# Nanobody changes against a bacterial response regulator

The target is a bacterial two-component system response regulator.

Target sequence: MKKILIVEDQEEIRELIRVTLEFDDYDIQEAPNGDEGLRKAASFRPDLILLDVMMPGGLNGLQVCQRIKSDAALKRTKVILLTARGQEADRQAGLQAGADEYLIKPFSPLELMKVIGKVIR

Starting nanobody, numbered sequentially rather than by an antibody scheme: EVQLVESGGGLVEAGGSLRLSCVASGLTSGILAMAWFRQVPGQEREFVSHIFWRVGRTYYADSVKGRFTISRDNAKNAMYLQMNELKPDDTAVYYCAANLIIRGDLDRPERWAFWGQGTQVTVSS

Predicted complex (target, then binder):
């Protein structure tokens, strides 16, 4: 059973992602911000993190991605960044931070499942 | 395409109850959320309630909390709005809407792609 962590501050988006993924046999946890996301990444050891780039307050998604990718304990963890339309600089920064794929918001359930399938088999 | 048909509107005295129905047809397997909005002539559509289709989690505008109950029957592709303790201020055309995209701000009408034709609810004092 693949383990997925959803890191997204907007409750409605987080909920819609969760219900989309519940059709498949995933073990799902959620985090509402970057700090909680890092704590859960360490304890849950997910196969995949769906990670929003624009999170207010503490750590943003690029900073979280960098920390995940620099952590040897999380070497198998894949990161899909959730980005806003028109954010080319965020795509380049995400590539530099080691993100495995991108998904531009808003997206369909099919787009989400397609990108997940590219990074975890 | 998703088609939505509302029913159950009518005239009711203040303090009374009505139950609205919305039946979805067409390519309904992709529906993520459904909602009720209402509109008084000359005003923008106002959020009433929405429900996440598969899990059944519900959200309400403050003006209707405790009086209205949204529900769904996935087998019939139907959504309902039980409206109790109706007030004259609840008078409006009630619209069913459907969302098939993962997005936030679902209390805003521009976030919804599919709409029914509306059903009139009139509450007399």

All structures and effects here come from comparing computed models of the interface, and none is measured.

## 1. R57I/Y59L

The double change R57I/Y59L is predicted to weaken binding relative to the starting design, which remains the template. In the binder's CDR2, Arg57 forms a salt bridge with target Glu15, and Tyr59 grazes target Glu11. The mutant cannot be placed reliably, so its contacts are unknown. Losing a positive charge beside these glutamates is a plausible cause, though the two changes are not separated.

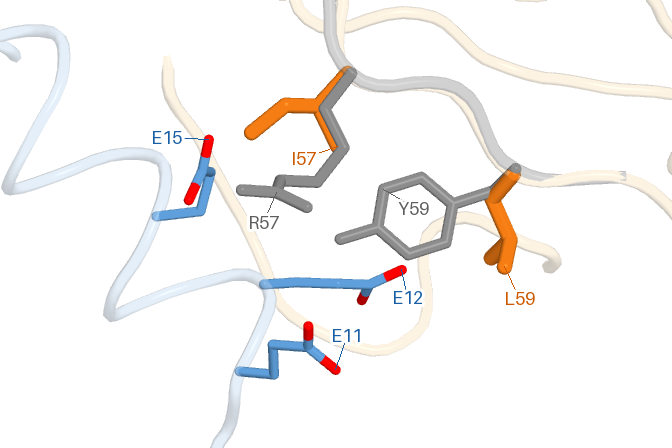
R57I/Y59L overlaid on the template pose near target Glu11, Glu12 and Glu15, with old side chains in gray, new ones in orange and target residues in blue. The close-ups each come from a single predicted structure, whose polar contacts are dashed; some don't hold up in repeat predictions, and the text doesn't count them.

## 2. D105E/L106F

D105E/L106F, in CDR3, is expected to reduce affinity. Binder Asp105 and Leu106 each make a backbone hydrogen bond to target Glu12, and Leu106 also packs against it. The model finds no dependable pose for the mutant. Both changes keep the chemical class but add size, which may displace the backbone that holds the glutamate.

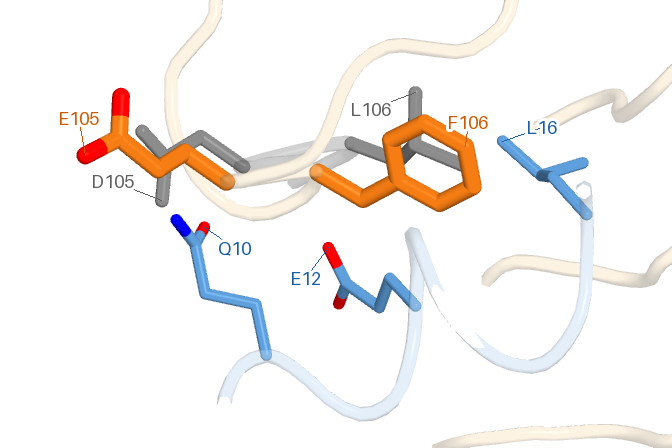
D105E/L106F with target Gln10, Glu12 and Leu16.

## 3. F52K/R103F

Weaker binding is predicted for F52K/R103F. In the template, CDR2 Phe52 lies against target Glu12, Glu15 and Leu16, while CDR3 Arg103 rests on target Pro106. The mutant's placement is uncertain. Lysine could complement the glutamates, but it may be a poor cover for nonpolar Leu16, and the change at 103 could also contribute.

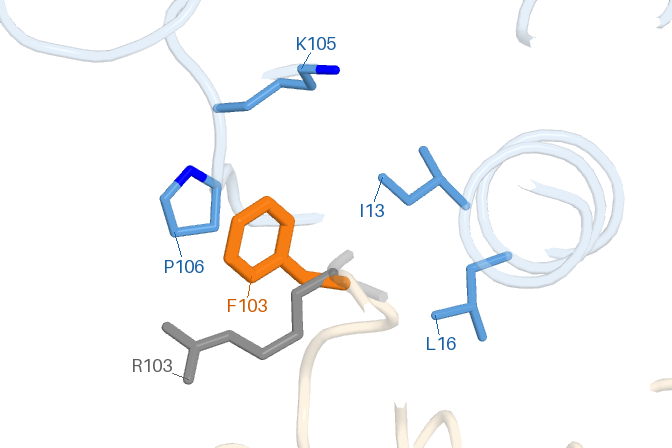
R103F overlaid on the template pose, with target Ile13, Leu16, Lys105 and Pro106.

## 4. F52L

F52L is predicted to strengthen binding, and this mutant becomes the template. Binder Leu52 keeps the contacts with target Glu15 and Leu16 but gives up the ring's contact with Glu12. In CDR3, binder Ile102 gains packing against target Pro109. A smaller hydrophobic side chain may fit this helix better and let CDR3 settle more closely.

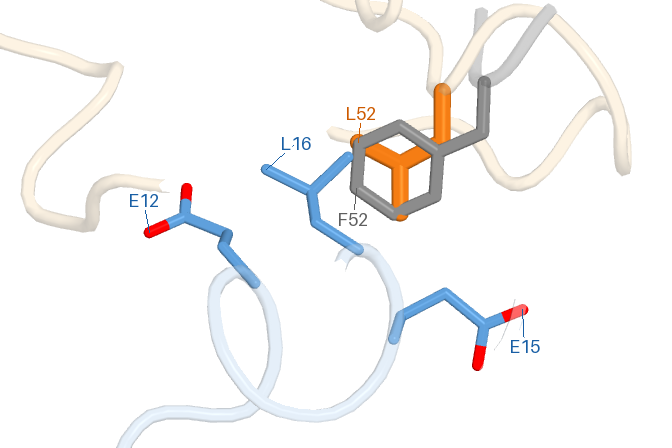
F52L beside target Glu12, Glu15 and Leu16.

## 5. H50K/L52D/L106K

H50K/L52D/L106K is expected to reduce affinity sharply. In the template, His50 hydrogen-bonds to target Glu12, Leu106 packs against that same residue, and Leu52 covers target Glu15 and Leu16. No trustworthy pose emerges for the mutant. Aspartate at 52 would put a negative charge beside both an acid and a nonpolar side chain, a likely penalty, although either lysine may share the blame.

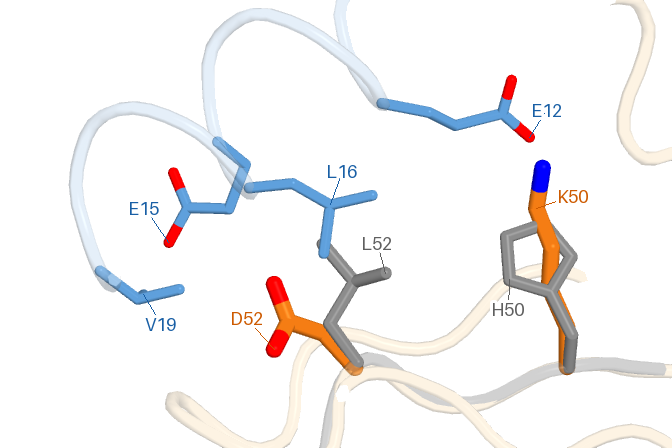
H50K/L52D superimposed on the template pose, with target Glu12, Glu15, Leu16 and Val19.

## 6. R57G

On its own, R57G is predicted to weaken binding greatly. Binder Arg57 forms salt bridges with both target Glu11 and Glu15 in the current template, and without it the complex cannot be modelled with confidence. The result suggests that this charge pairing anchors CDR2, though glycine may also loosen the backbone.

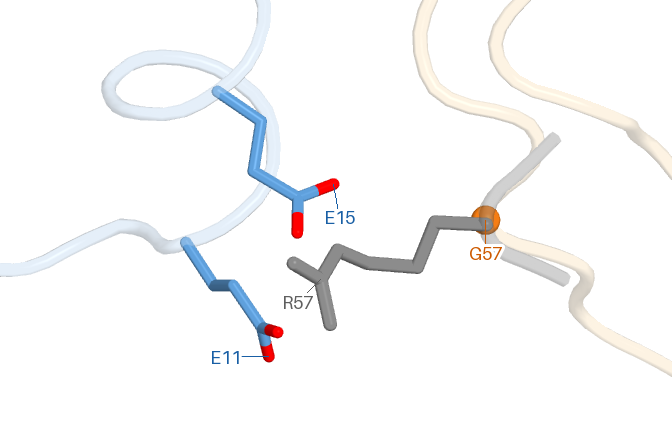
R57G with target Glu11 and Glu15.

## 7. L52I/I101S

Affinity is expected to fall with L52I/I101S. Binder Ile52 contacts target Glu15 and Leu16 just as leucine does. In CDR3, Ile101 packs along target Pro106, Phe107 and Ser108, whereas Ser101 only brushes Leu16 and Phe107. Binder Ile102 also loses its contact with target Pro109. The contacts point to thinner hydrophobic coverage of the target loop, but a cost from Ile52 is not excluded.

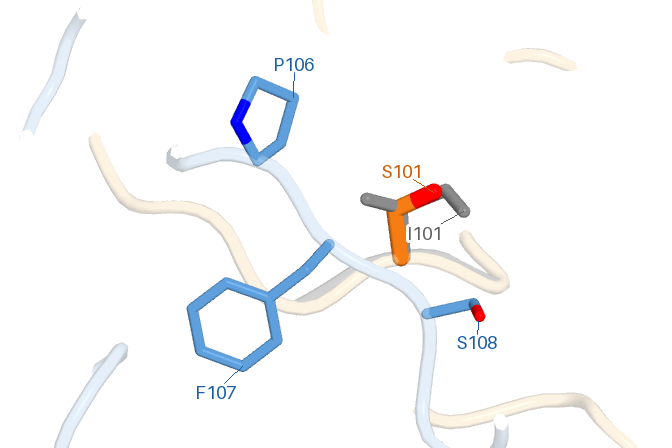
I101S beside target Pro106, Phe107 and Ser108.

## 8. V55P/L100F/I102L

The mutant V55P/L100F/I102L is predicted to bind much more weakly. In the template, Val55 only skims target Glu15 and Val19, as Leu100 does target Pro109. Binder Ile102 is far more engaged, packing against target Leu16, Phe107 and Pro109 and sharing a backbone-to-backbone hydrogen bond with Phe107. The mutant has no reliable pose. Altered branching at 102 could spoil that fit, and proline could distort CDR2.

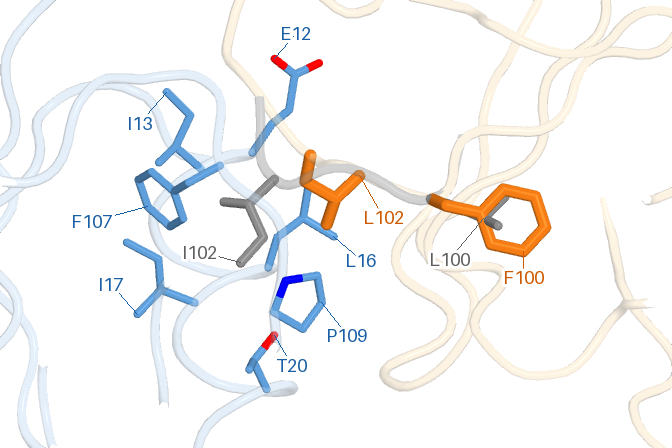
L100F/I102L overlaid on the template pose, with target residues including Leu16, Ile17, Phe107 and Pro109.

## 9. Y59R

Y59R leaves predicted affinity about the same, so the template keeps tyrosine. Binder Tyr59 packs against target Glu12, while Arg59 forms salt bridges with Glu11 and Glu12. However, the hydrogen bond from binder His50 to target Glu12 disappears. The new charge pairs may simply be trading against existing interactions.

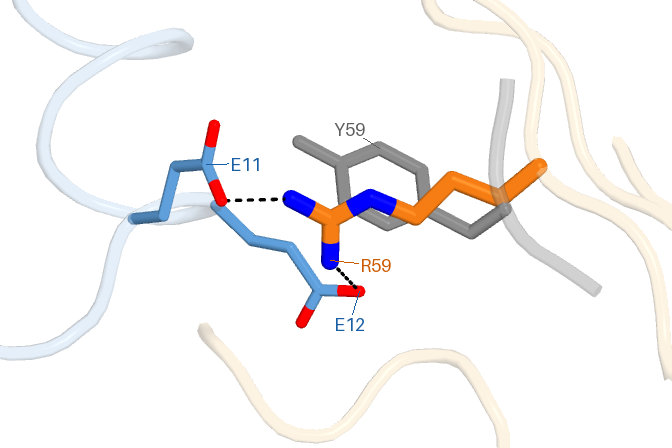
Y59R with target Glu11 and Glu12.

## 10. I102L/D105N

A large reduction in affinity is expected for I102L/D105N. The changes affect binder Ile102, which sits among target Leu16, Phe107 and Pro109, and binder Asp105, with its backbone hydrogen bond to target Glu12. The new pose is too uncertain to interpret. A second steep drop involving Leu102 suggests that shape matters there, although removing the charge at 105 may also be costly.

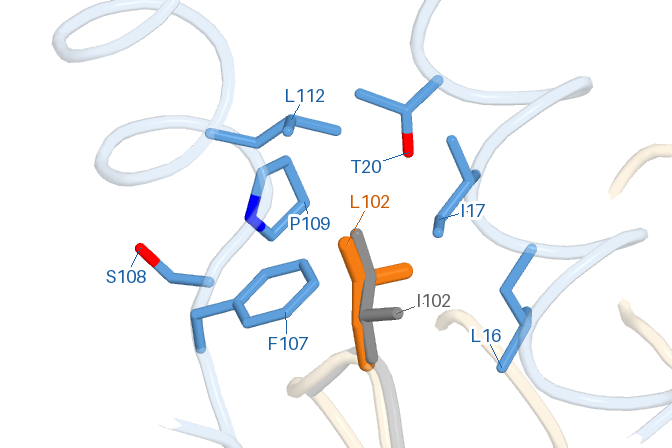
I102L among target Leu16, Ile17, Thr20, Phe107, Ser108, Pro109 and Leu112.

## 11. H50A/L100F/I102V

H50A/L100F/I102V is predicted to weaken binding severely, and the mutant cannot be positioned with confidence. Alanine cannot reproduce the hydrogen bond from binder His50 to target Glu12. Valine keeps the branching of binder Ile102 but is a carbon shorter, so it may underfill the space by target Leu16 and Phe107. Neither effect can be separated from that of replacing binder Leu100, at the edge of target Pro109.

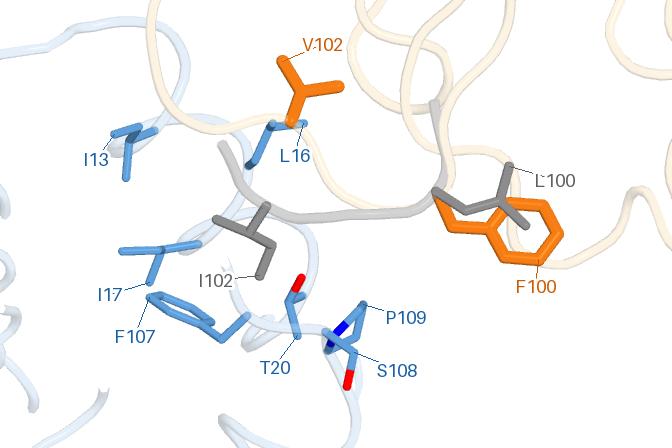
L100F/I102V superimposed on the template pose, with target residues including Leu16, Ile17, Phe107 and Pro109.

## 12. V55T/L100V/G104A

V55T/L100V/G104A is expected to reduce affinity. Binder positions 55 and 100 remain marginal, just reaching target Val19 and Pro109 respectively. Binder Gly104 lightly touches target Gln10, Glu12 and Ile13, and Ala104 packs against Ile13. That added contact does not explain the decline. One possibility is that CDR3 needs the backbone freedom of glycine.

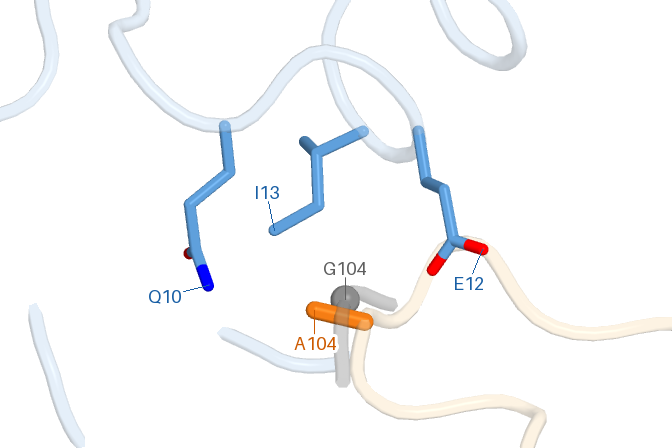
G104A near target Gln10, Glu12 and Ile13.

## 13. Y59F

With Y59F, predicted binding is essentially unchanged, and the template stays as it is. Binder Phe59 packs against target Glu12 as tyrosine does, so the hydroxyl appears to add little in this background.

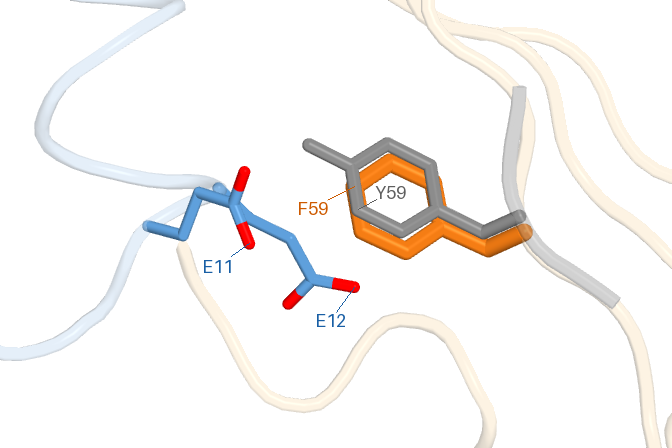
Y59F with target Glu11 and Glu12.

## 14. L100F/R111Y

L100F/R111Y is expected to enhance affinity, and both CDR3 changes enter the template. Binder residue 100 only grazes target Pro109 before and after, and residue 111 has no persistent target contact in either form. The contacts therefore do not explain the gain, which might come from the loop's own conformation. Phe100 is evidently acceptable here, shifting suspicion in mutants 8 and 11 toward their other changes.

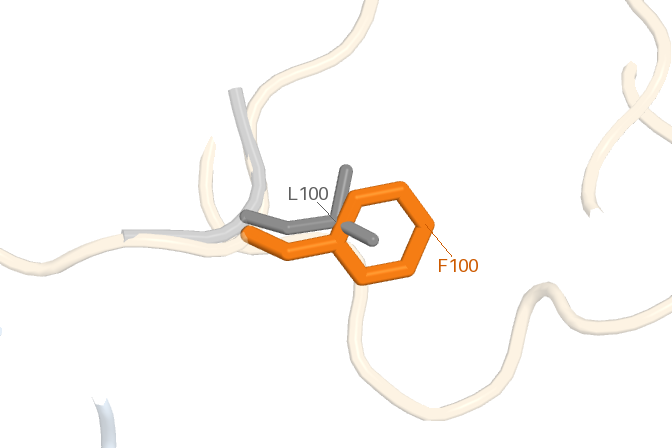
L100F, with no target residue near enough to be drawn.

## 15. R103T

R103T is predicted to weaken binding. Binder Arg103 packs against target Pro106, whereas Thr103 makes only glancing contacts with Glu12, Ile13, Leu16 and Pro106. Binder Tyr111 now reaches Pro106, but Ile101 loses its packing against target Ser108, and Asp105 its backbone hydrogen bond to target Glu12. Arginine's long aliphatic stem probably provides coverage that threonine cannot.

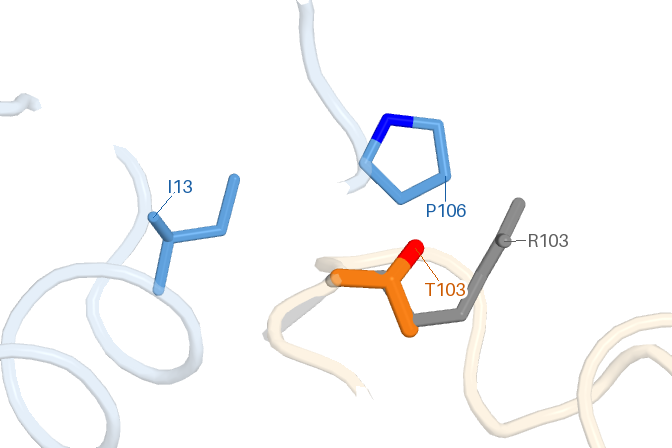
R103T with target Ile13 and Pro106.

## 16. V55T/I101V/R103T

Much lower affinity is expected for V55T/I101V/R103T. Binder Thr103 again scarcely reaches target Pro106, and Val101 contacts target Pro106 and Phe107 instead of Pro106 and Ser108. Hydrogen bonds appear from binder Thr55 to target Glu15 and from the binder Gly104 backbone to target Gln10. Those from binder Tyr59 to target Glu11 and binder Asp105 to target Glu12 vanish, as does Ile102's packing against target Pro109. The drop exceeds that of R103T alone, perhaps because the shorter Val101 further loosens the hold on the target loop.

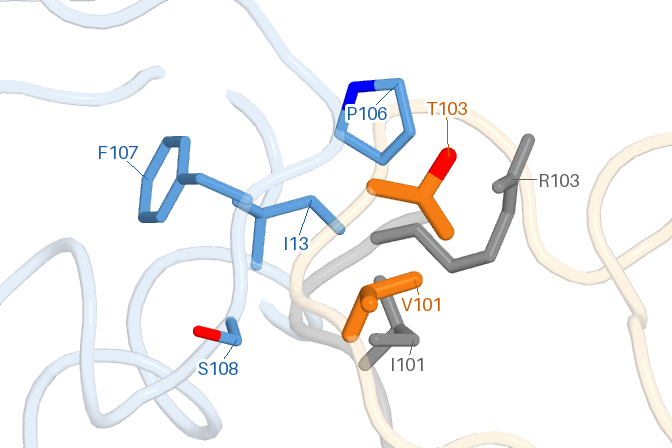
I101V/R103T beside target Ile13, Pro106, Phe107 and Ser108.

## 17. R54A/V55T/W112F

R54A/V55T/W112F is predicted to strengthen binding and becomes the template. Where binder Val55 only skims target Glu15, Thr55 packs against it and forms a hydrogen bond. Binder Ala54 keeps arginine's contact with target Val19 but not with Phe23, and binder residue 112 has no lasting target contact either way. Binder Arg57 loses packing against target Glu11, and the hydrogen bonds from binder Tyr59 to Glu11 and binder Asp105 to target Glu12 are also lost. Thr55 may help, but it also occurs in mutants 12 and 16, so the gain can be assigned only to the combination.

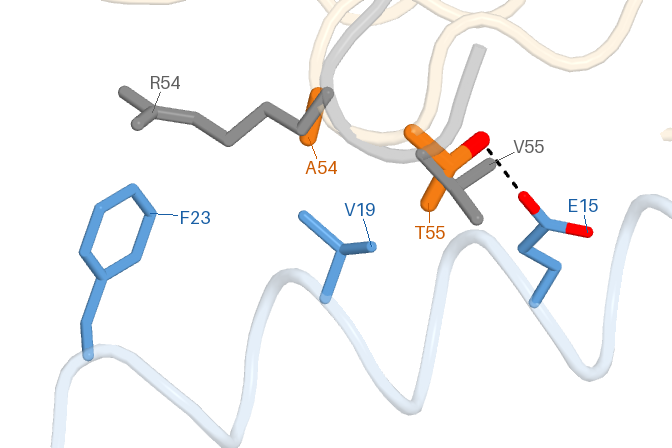
R54A/V55T with target Glu15, Val19 and Phe23.

## The best design and what the predictions favor

Mutant 17 is the best design overall. It carries F52L/R54A/V55T/L100F/R111Y/W112F, has a confidently modelled interface, and is predicted to bind far more strongly than the starting nanobody.

Final sequence: EVQLVESGGGLVEAGGSLRLSCVASGLTSGILAMAWFRQVPGQEREFVSHILWATGRTYYADSVKGRFTISRDNAKNAMYLQMNELKPDDTAVYYCAANFIIRGDLDRPEYFAFWGQGTQVTVSS

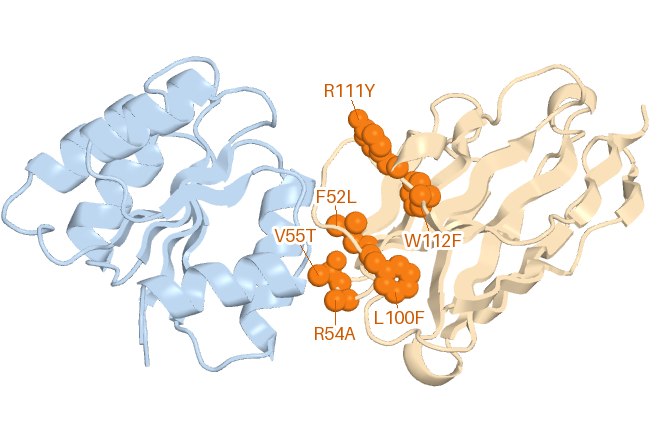
The final complex, with the target in pale blue, the binder in pale orange and side chains that differ from the start as orange spheres.

The predictions favor a binder that matches two neighboring surfaces. The first is largely nonpolar, formed by target Leu16 and the loop from Pro106 to Pro109. Binder Ile101 and Ile102 cover it, Ile102 pairs its backbone with target Phe107, and the long Arg103 side chain lies against target Pro106. Every mutant that alters one of these three is predicted to bind more weakly, although only R103T is tested alone.

The second is the acidic helix face bearing target Glu11, Glu12 and Glu15. Here the models favor a positive Arg57 and a hydrophobic residue at binder position 52, with leucine preferred to phenylalanine. Binder His50 and Thr55 supply hydrogen bonds, while position 59 accepts tyrosine, phenylalanine or arginine. Binder Ala54, Thr55, Phe100, Tyr111 and Phe112 are supported only in their combinations.

The clearest changes to avoid are stripping away binder Arg57 and shortening Arg103. Combined changes also argue against charge at 52, smaller residues at 101, reshaping Ile102 and adding bulk at 104 to 106. An extra salt bridge or hydrogen bond is no assurance of higher predicted affinity when existing contacts are lost along with it.